Mutations in an antibody Fv modelled against a glyoxalase-like protein

The target was a glyoxalase-like domain-containing protein from Actinomycetes.

Target sequence: MRLAGGYPVVITERLRECRDFYVGRLGFAVVFEADWFVLLDGGGVAVAFMLPEHPSAPPSPGPHTGDGAFLTLQVTDAAAEYATLLAAGVEIALPLTDEPWGQRRFGLVDPAGQWVDVVEQIQPEPGWWDPYIG

Starting Fv, with VH and VL each numbered sequentially: VH: QVQLVQSGAEVKKPGSSVKVSCKASGGTFSRHNLGWVRQAPGQGLEWMGVIIQMLGMADYPQRFQGRVTITADESTATAYMELRSLRSDDTAVYYCAREYLLRGSPKALEYWGQGTLVTVSS VL: DIQMTQSPSSLSASVGDRVTITCRASDMGDNDANWYQHKPGEAPKLLIYSTDTLETGVPSRFSGSGSGTDFTLTINNLQPEDFATYYCQQHYLSRYSFGGGTKVEIK

Modelled complex:
Amino acid sequence: MRLAGGYPVVITERLRECRDFYVGRLGFAVVFEADWFVLLDGGGVAVAFMLPEHPSAPPSPGPHTGDGAFLTLQVTDAAAEYATLLAAGVEIALPLTDEPWGQRRFGLVDPAGQWVDVVEQIQPEPGWWDPYIG
Amino acid sequence: QVQLVQSGAEVKKPGSSVKVSCKASGGTFSRHNLGWVRQAPGQGLEWMGVIIQMLGMADYPQRFQGRVTITADESTATAYMELRSLRSDDTAVYYCAREYLLRGSPKALEYWGQGTLVTVSS
Amino acid sequence: DIQMTQSPSSLSASVGDRVTITCRASDMGDNDANWYQHKPGEAPKLLIYSTDTLETGVPSRFSGSGSGTDFTLTINNLQPEDFATYYCQQHYLSRYSFGGGTKVEIK
Repeated sequence: MRLAGGYPVVITERLRECRDFYVGRLGFAVVFEADWFVLLDGGGVAVAFMLPEHPSAPPSPGPHTGDGAFLTLQVTDAAAEYATLLAAGVEIALPLTDEPWGQRRFGLVDPAGQWVDVVEQIQPEPGWWDPYIG
Repeated sequence: QVQLVQSGAEVKKPGSSVKVSCKASGGTFSRHNLGWVRQAPGQGLEWMGVIIQMLGMADYPQRFQGRVTITADESTATAYMELRSLRSDDTAVYYCAREYLLRGSPKALEYWGQGTLVTVSS
Repeated sequence: DIQMTQSPSSLSASVGDRVTITCRASDMGDNDANWYQHKPGEAPKLLIYSTDTLETGVPSRFSGSGSGTDFTLTINNLQPEDFATYYCQQHYLSRYSFGGGTKVEIK
């Protein structure tokens, strides 16, 4: 398969709330917007949202429930992003923490109920990965 | 620096078609929407449609639906606008333009090609 | 689609004058407007986006204001290079709507 691009599509009734959250709080730009669909770009990371009842929706997935998937946004300074969002009154779902596997991260929940992990790569604790890489 | 360079002027007969090219340089091509605007003599600016490259689709206003095709070729960083069944009132300067993507801003057309004069006459 | 009604269709002014161009949208759309300058033989040039934000390199004598359906472009201290036609524009749901234009003539 030779890919020309890709983006996840989150099925939700809360199309405009998602647009406003990603644009207004996370700094995404609107690439395309219709009354049933929005495509957002965060500088090389794309995400889309669509209404559940539109005929173009695939036959299998129902509306997003918040389970089984999450979005990771990799940033250069997680502490700065955390402070900005706190000052703006955004609810933090998981506070900023340095994780032993090598991430400084915090978590948000978007209006569709999707977990959003905001991560900065840091050095893992020595040996943390050894049991997992075999 | 983004630059948009269009193909040269054309003279066409009624009933024929025209295909205008717009080559982009100085930026990321495939993540940007490229739109087309024309201006007939003595008239204002008229929106013709856009290629939304990240979706692989184009969108056109109703009056051009069925007559216009807007495409893009990533390998050459070139967008194309084809207008079919030409009439004399299609005589205009045709511009390509790239959408300006900013946080929380309504879209605007920041970078414009130099324009292509298409003259339709018998 | 949103209709943009621009007035006046033309005006004459002297160097140093303050001129005001208005634009009215038939519906709120994106609740913002953009402004372009268009000179004969050149491509249109973005002046103002998001109602009141100047594009890079645009002189501070240009300003924009408005909200809802009513928008204004103001040129203070009009200069000879400001002779042009000015267009307002709104974008809503992937559609662009342009005003009819205002031709500014320098006496």

All structures and outcomes described here were computed, and none was confirmed by experiment.

The first round introduced VH Leu102Arg + Ser105Leu + Ala108Asp in CDR-H3, where only Leu102 reached the target, grazing Ala29. The variant came out ahead in the prediction and became the reference. VH Arg102 brushed target Phe28 and Ala29, and VH Leu105 brushed Val23. Elsewhere, VH Asp59 gained contact with target Phe32, while VH Arg31 lost its salt bridge to Asp41. These modest shifts did not clearly explain the gain.

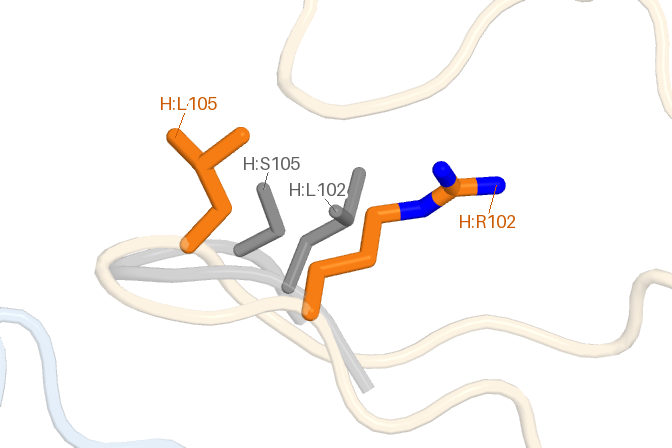
VH Ser105Leu and Leu102Arg, with no target residue near enough to draw; close-ups show old side chains in gray, new ones in orange and target residues in blue. Dashes in these pictures mark polar contacts in a single prediction; the discussion ignores those that don't recur across predictions.

Round 2 made VH Leu34Ile + Gln53Pro + Met54Arg. The first two positions made no stable contact, while Met54 in CDR-H2 lay against target Val31 and Leu39. By the model, this design was more likely to bind, and it replaced the reference. VH Arg54 kept the Val31 contact and formed a salt bridge with target Asp41. Arginine plausibly suited a site where hydrophobic surface adjoins an acid, although the other two mutations may have helped shape the loops.

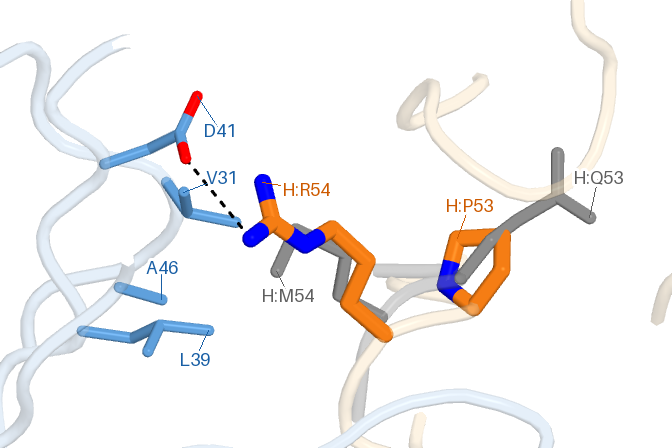
VH Met54Arg and Gln53Pro with target Val31, Leu39, Asp41 and Ala46.

Round 3 combined VH Arg102Lys + Gly104Glu + Lys107Gln with VL Ser94Glu. Beside the peripheral Arg102, VH Gly104, VH Lys107 and VL Ser94 hydrogen-bonded to the backbone of target Phe28, Val31 and Glu33, respectively. The set was predicted to be strongly deleterious. No reliable complex emerged, perhaps because three anchors were disturbed together and an acid was placed near target Glu33.

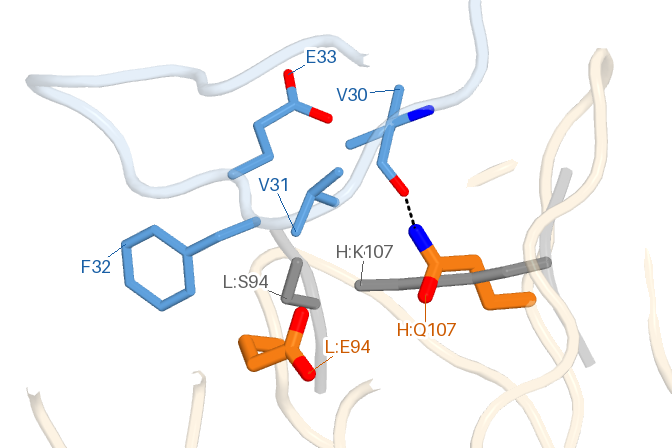
VL Ser94Glu and VH Lys107Gln with target Val30, Val31, Phe32 and Glu33.

In round 4, VH Tyr100Ser and VL Asn31Asp + Asp32Tyr replaced residues with no lasting target contact. The result was predicted to be neutral, and the reference stayed. The new side chains also remained off the target. VH Arg31 recovered its bridge to target Asp41, VH Leu101 met Ala29 and VH Lys107 met Val30, without evident benefit.

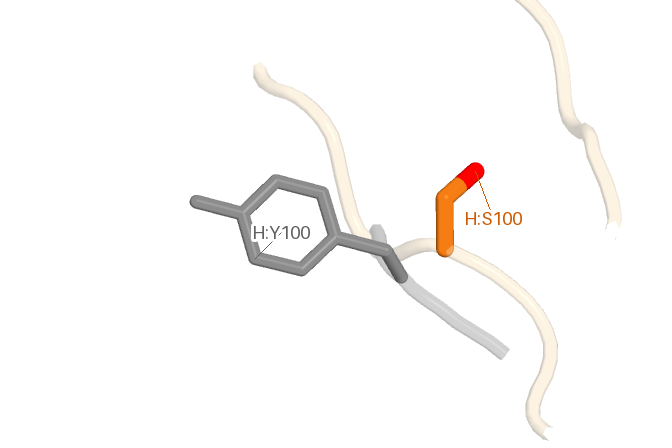
VH Tyr100Ser, with no target residue near enough to draw.

Round 5 tested VH Asp59Gly + Gly104Asp with VL Ser94Thr. VH Asp59 and VL Ser94 both touched target Phe32, and the serine and VH Gly104 supplied backbone bonds. The variant fell far behind in the prediction. Both VH positions lost contact, while VL Thr94 only skimmed target Phe32 and no longer bonded to Glu33. Loosening both ends of the target's exposed strand probably contributed.

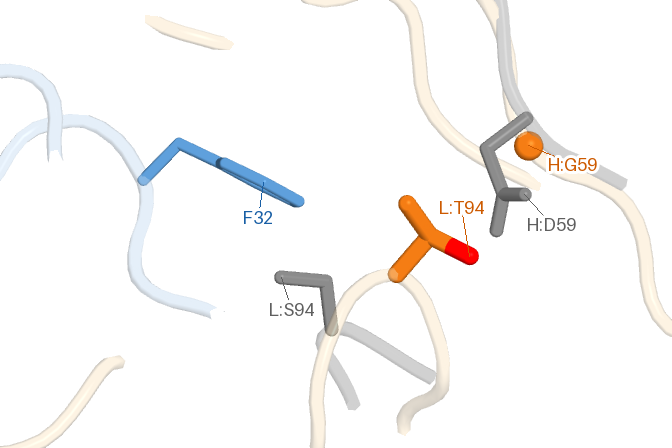
VL Ser94Thr and VH Asp59Gly near target Phe32, with the old binder laid onto the new pose.

VH Arg31Gln + Gly104Leu and VL Leu93Asp followed in round 6. VH Arg31 had no steady partner in the reference, VH Gly104 bonded to target Phe28, and VL Leu93 rested on Glu33, Ala34 and Asp35. The combination was computed to be highly unfavorable. The model could not place the Fv with confidence; an aspartate facing two target acids and a bulky replacement for glycine were both plausible causes.

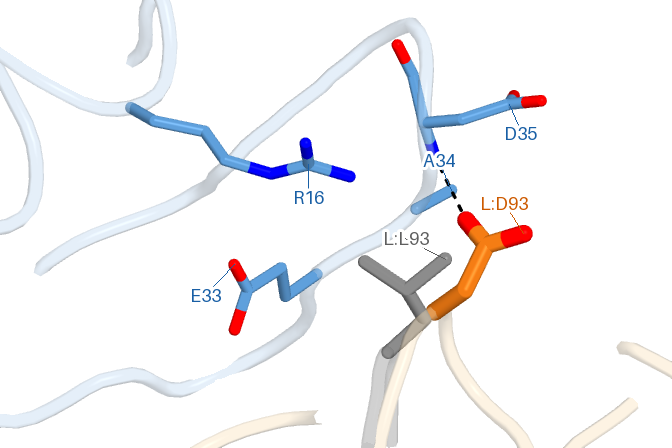
VL Leu93Asp with target Arg16, Glu33, Ala34 and Asp35.

Round 7 made VH Arg54Ile + Leu101Ser + Arg102Val. Arg54 paired with target Asp41, Leu101 covered Val31, and Arg102 lay at the rim. This design was much less likely to bind, by the model. VH Ile54 touched target Val31, Leu39 and Asp41 but could not form a salt bridge, VH Ser101 merely grazed Ala29, and VH Val102 made no contact. Losing charge pairing and hydrophobic cover together may have explained the drop.

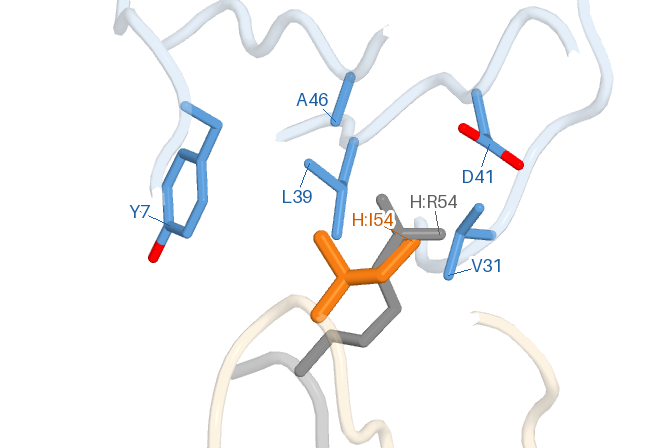
VH Arg54Ile with target Tyr7, Val31, Leu39, Asp41 and Ala46.

Round 8 joined VH Arg54Tyr + Leu55Phe to VL Leu93Met. VH Arg54 bridged to target Asp41, VH Leu55 nestled among Tyr7, Phe32, Phe37 and Leu39, and VL Leu93 lay over Glu33 to Asp35. The prediction put the variant far behind. VH Tyr54 moved to target Leu39 and Ala46, VH Phe55 kept the leucine's partners, and VL Met93 exchanged Asp35 for Arg16. The extra aromatic bulk apparently did not compensate for losing the Arg54 bridge.

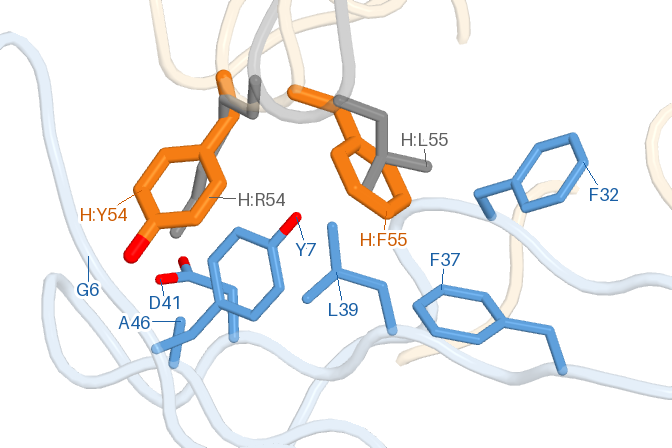
VH Arg54Tyr and Leu55Phe with target Gly6, Tyr7, Phe32, Phe37, Leu39, Asp41 and Ala46.

In round 9, VH Leu55Lys + Asp59Val and VL Ser94Lys altered three residues that all touched target Phe32. The effect was predicted to be severely deleterious. No dependable pose was found. Burying a lysine in the hydrophobic pocket occupied by VH Leu55 would be costly, although it was not tested alone.

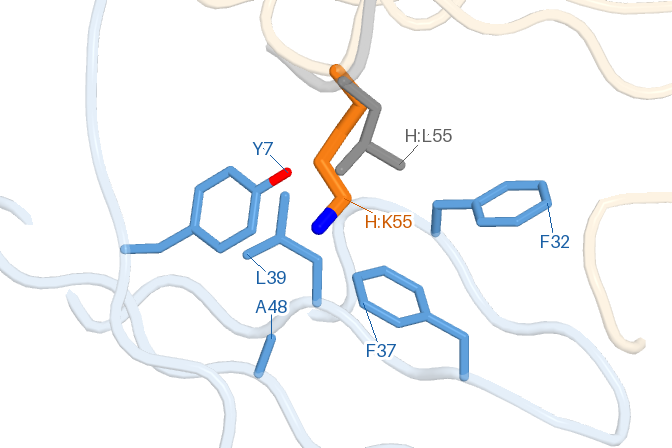
VH Leu55Lys with target Tyr7, Phe32, Phe37, Leu39 and Ala48, the variant laid onto the earlier design's pose.

Round 10 comprised VH Arg31Tyr + Arg102Asn + Gly104Ser and VL Ser94Thr. The arginines made little or no contact, whereas the glycine and serine bonded to target Phe28 and Glu33. By the model, binding became far less likely. The placement of the Fv was uncertain, but the parallel with round 5 suggested that even small substitutions at these two anchors were poorly tolerated together.

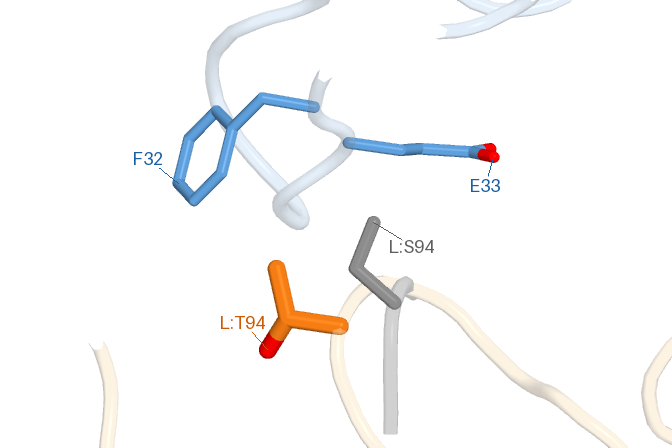
VL Ser94Thr with target Phe32 and Glu33.

Round 11 brought VH Tyr100Ser together with VL Asp32Tyr + Thr53Asn + His91Asn, all at positions without stable target contact. The set was predicted to be beneficial and became the reference. None of the new residues engaged the target, and the gains at VH Arg31, Leu101 and Lys107 repeated those of round 4, so contacts did not explain the difference. An indirect effect of adding the two asparagines, or of retaining VL Asn31, was possible.

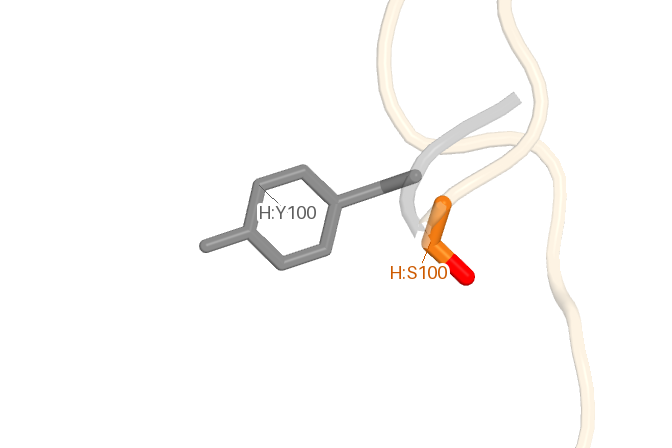
VH Tyr100Ser, shown without target residues because none lies close enough.

Round 12 applied VH Leu55Thr + Asp59Gln + Leu101His and VL Leu93Ile. These positions contacted, in order, the target's hydrophobic pocket, Phe32, Ala29 with Val31, and Glu33 with Ala34. The outcome was computed to be very unfavorable. VH Thr55 only skimmed target Tyr7 and Leu39, while VH His101 left Val31 and hydrogen-bonded to Asp41. Salt bridges from VH Arg31 to target Asp41 and VL Asp30 to target Arg16 disappeared. The new bond probably could not offset these losses and an underfilled pocket.

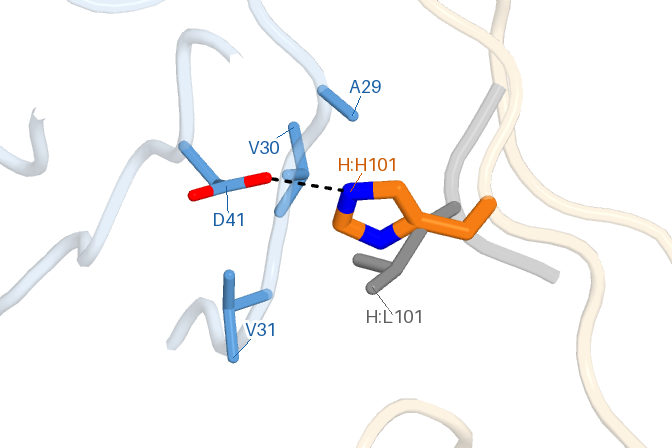
VH Leu101His with target Ala29, Val30, Val31 and Asp41.

VH Leu55Met + Leu101Met and VL Ser94Arg made up round 13. The leucines filled the target's pocket and covered Ala29 and Val31, while the serine bonded to the Glu33 backbone. The variant came out behind in the prediction. VH Met55 lost target Tyr7, VH Met101 shifted to Asp41, and VL Arg94 touched Phe32 and Ala34 without the Glu33 bonds. The longer, more flexible side chains seemed to fit less closely.

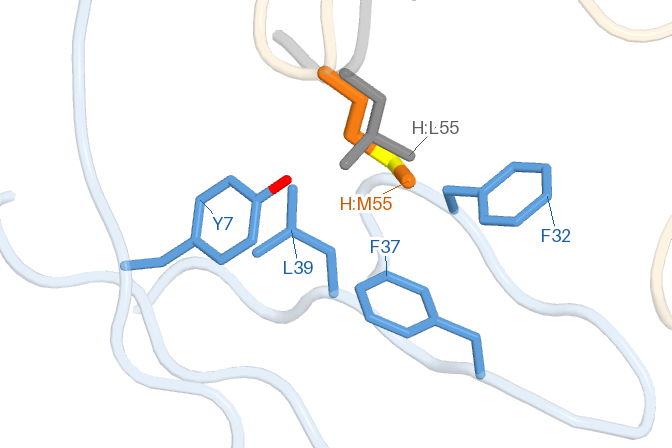
VH Leu55Met with target Tyr7, Phe32, Phe37 and Leu39.

Round 14 examined VH Arg31Asn + Arg54Ser + Arg102Ile with VL Ser94Phe. VH Arg31 and Arg54 both paired with target Asp41, VH Arg102 was marginal, and VL Ser94 bonded to Glu33. The model rated this design much less likely to bind. It yielded no trustworthy arrangement, plausibly because both partners of target Asp41 were removed along with the serine hydroxyl.

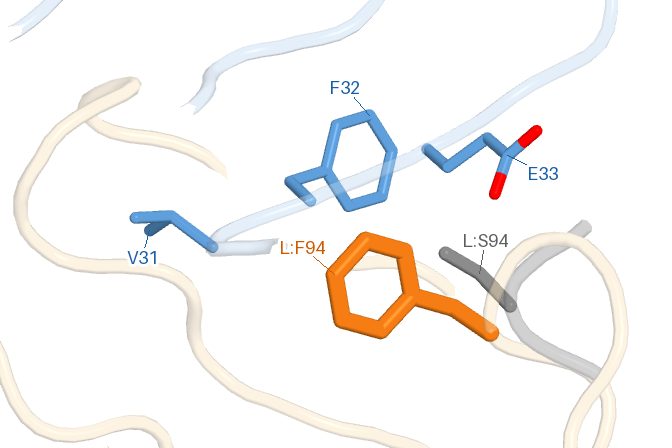
VL Ser94Phe with target Val31, Phe32 and Glu33, the variant laid onto the earlier design's pose.

Round 15 introduced VH Asp59Phe + Gly104Asn + Lys107Thr and VL Tyr92His. The VH residues engaged target Phe32, Phe28, and Val30 with Val31, respectively, and VL Tyr92 brushed Arg16. The change was computed to be unfavorable. VH Phe59 stayed on target Phe32, and VH Asn104 kept the Phe28 bond while adding one to the Val23 backbone. VH Thr107 and VL His92 lost contact, however, and VH Arg54 and Leu101 left target Val31. Uncovering that valine may have outweighed the added bond.

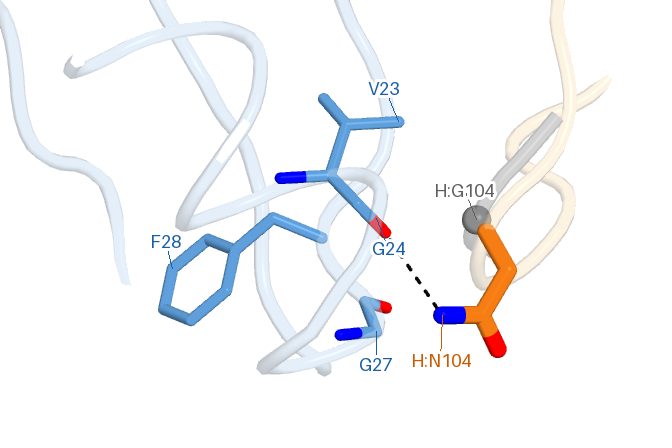
VH Gly104Asn with target Val23, Gly24, Gly27 and Phe28.

The best design overall was that of round 11, which also carried the mutations of rounds 1 and 2. It came out far ahead of the starting Fv in the prediction, with a confidently modelled interface.

Final Fv: VH: QVQLVQSGAEVKKPGSSVKVSCKASGGTFSRHNIGWVRQAPGQGLEWMGVIIPRLGMADYPQRFQGRVTITADESTATAYMELRSLRSDDTAVYYCARESLRRGLPKDLEYWGQGTLVTVSS VL: DIQMTQSPSSLSASVGDRVTITCRASDMGDNYANWYQHKPGEAPKLLIYSTDNLETGVPSRFSGSGSGTDFTLTINNLQPEDFATYYCQQNYLSRYSFGGGTKVEIK

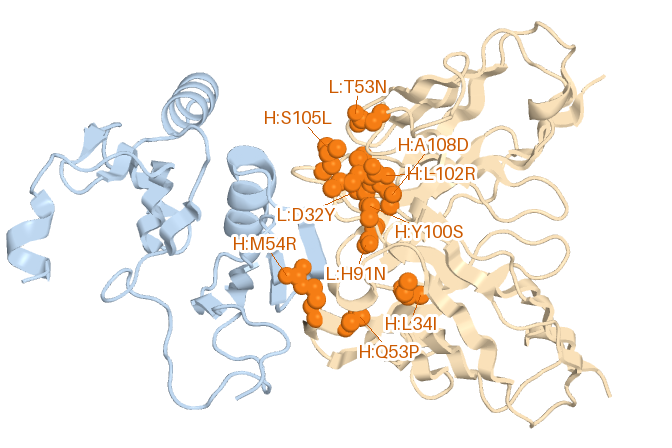
The final complex, with the target in pale blue, the binder in pale orange and side chains differing from the start as orange spheres.

Since mutations were always combined, preferences at single positions remained inferences. The predictions favored a binder that followed the target backbone from Gly27 to Glu33, with hydrogen bonds from VH Arg103, Gly104, Asn33 and Lys107 and VL Ser94. Glycine at VH 104 and serine at VL 94 appeared the safest choices, although an asparagine at VH 104 could preserve its bond. Leucine was favored at VH 55 for the target's Tyr7, Phe32, Phe37 and Leu39 pocket, at VH 101 over Ala29 and Val31, and at VL 93 over Glu33 and Ala34. VH Ile52, Met57 and Asp59 completed the cover of target Phe32. At the edges, arginines at VH 54 and 31 paired with target Asp41, and VL Asp30 with target Arg16 and Arg19. The predictions disfavored designs that put charged or small polar residues in the pocket, added acids facing target Glu33 and Asp35, removed VH Arg54, or gave up the backbone bonds along the strand.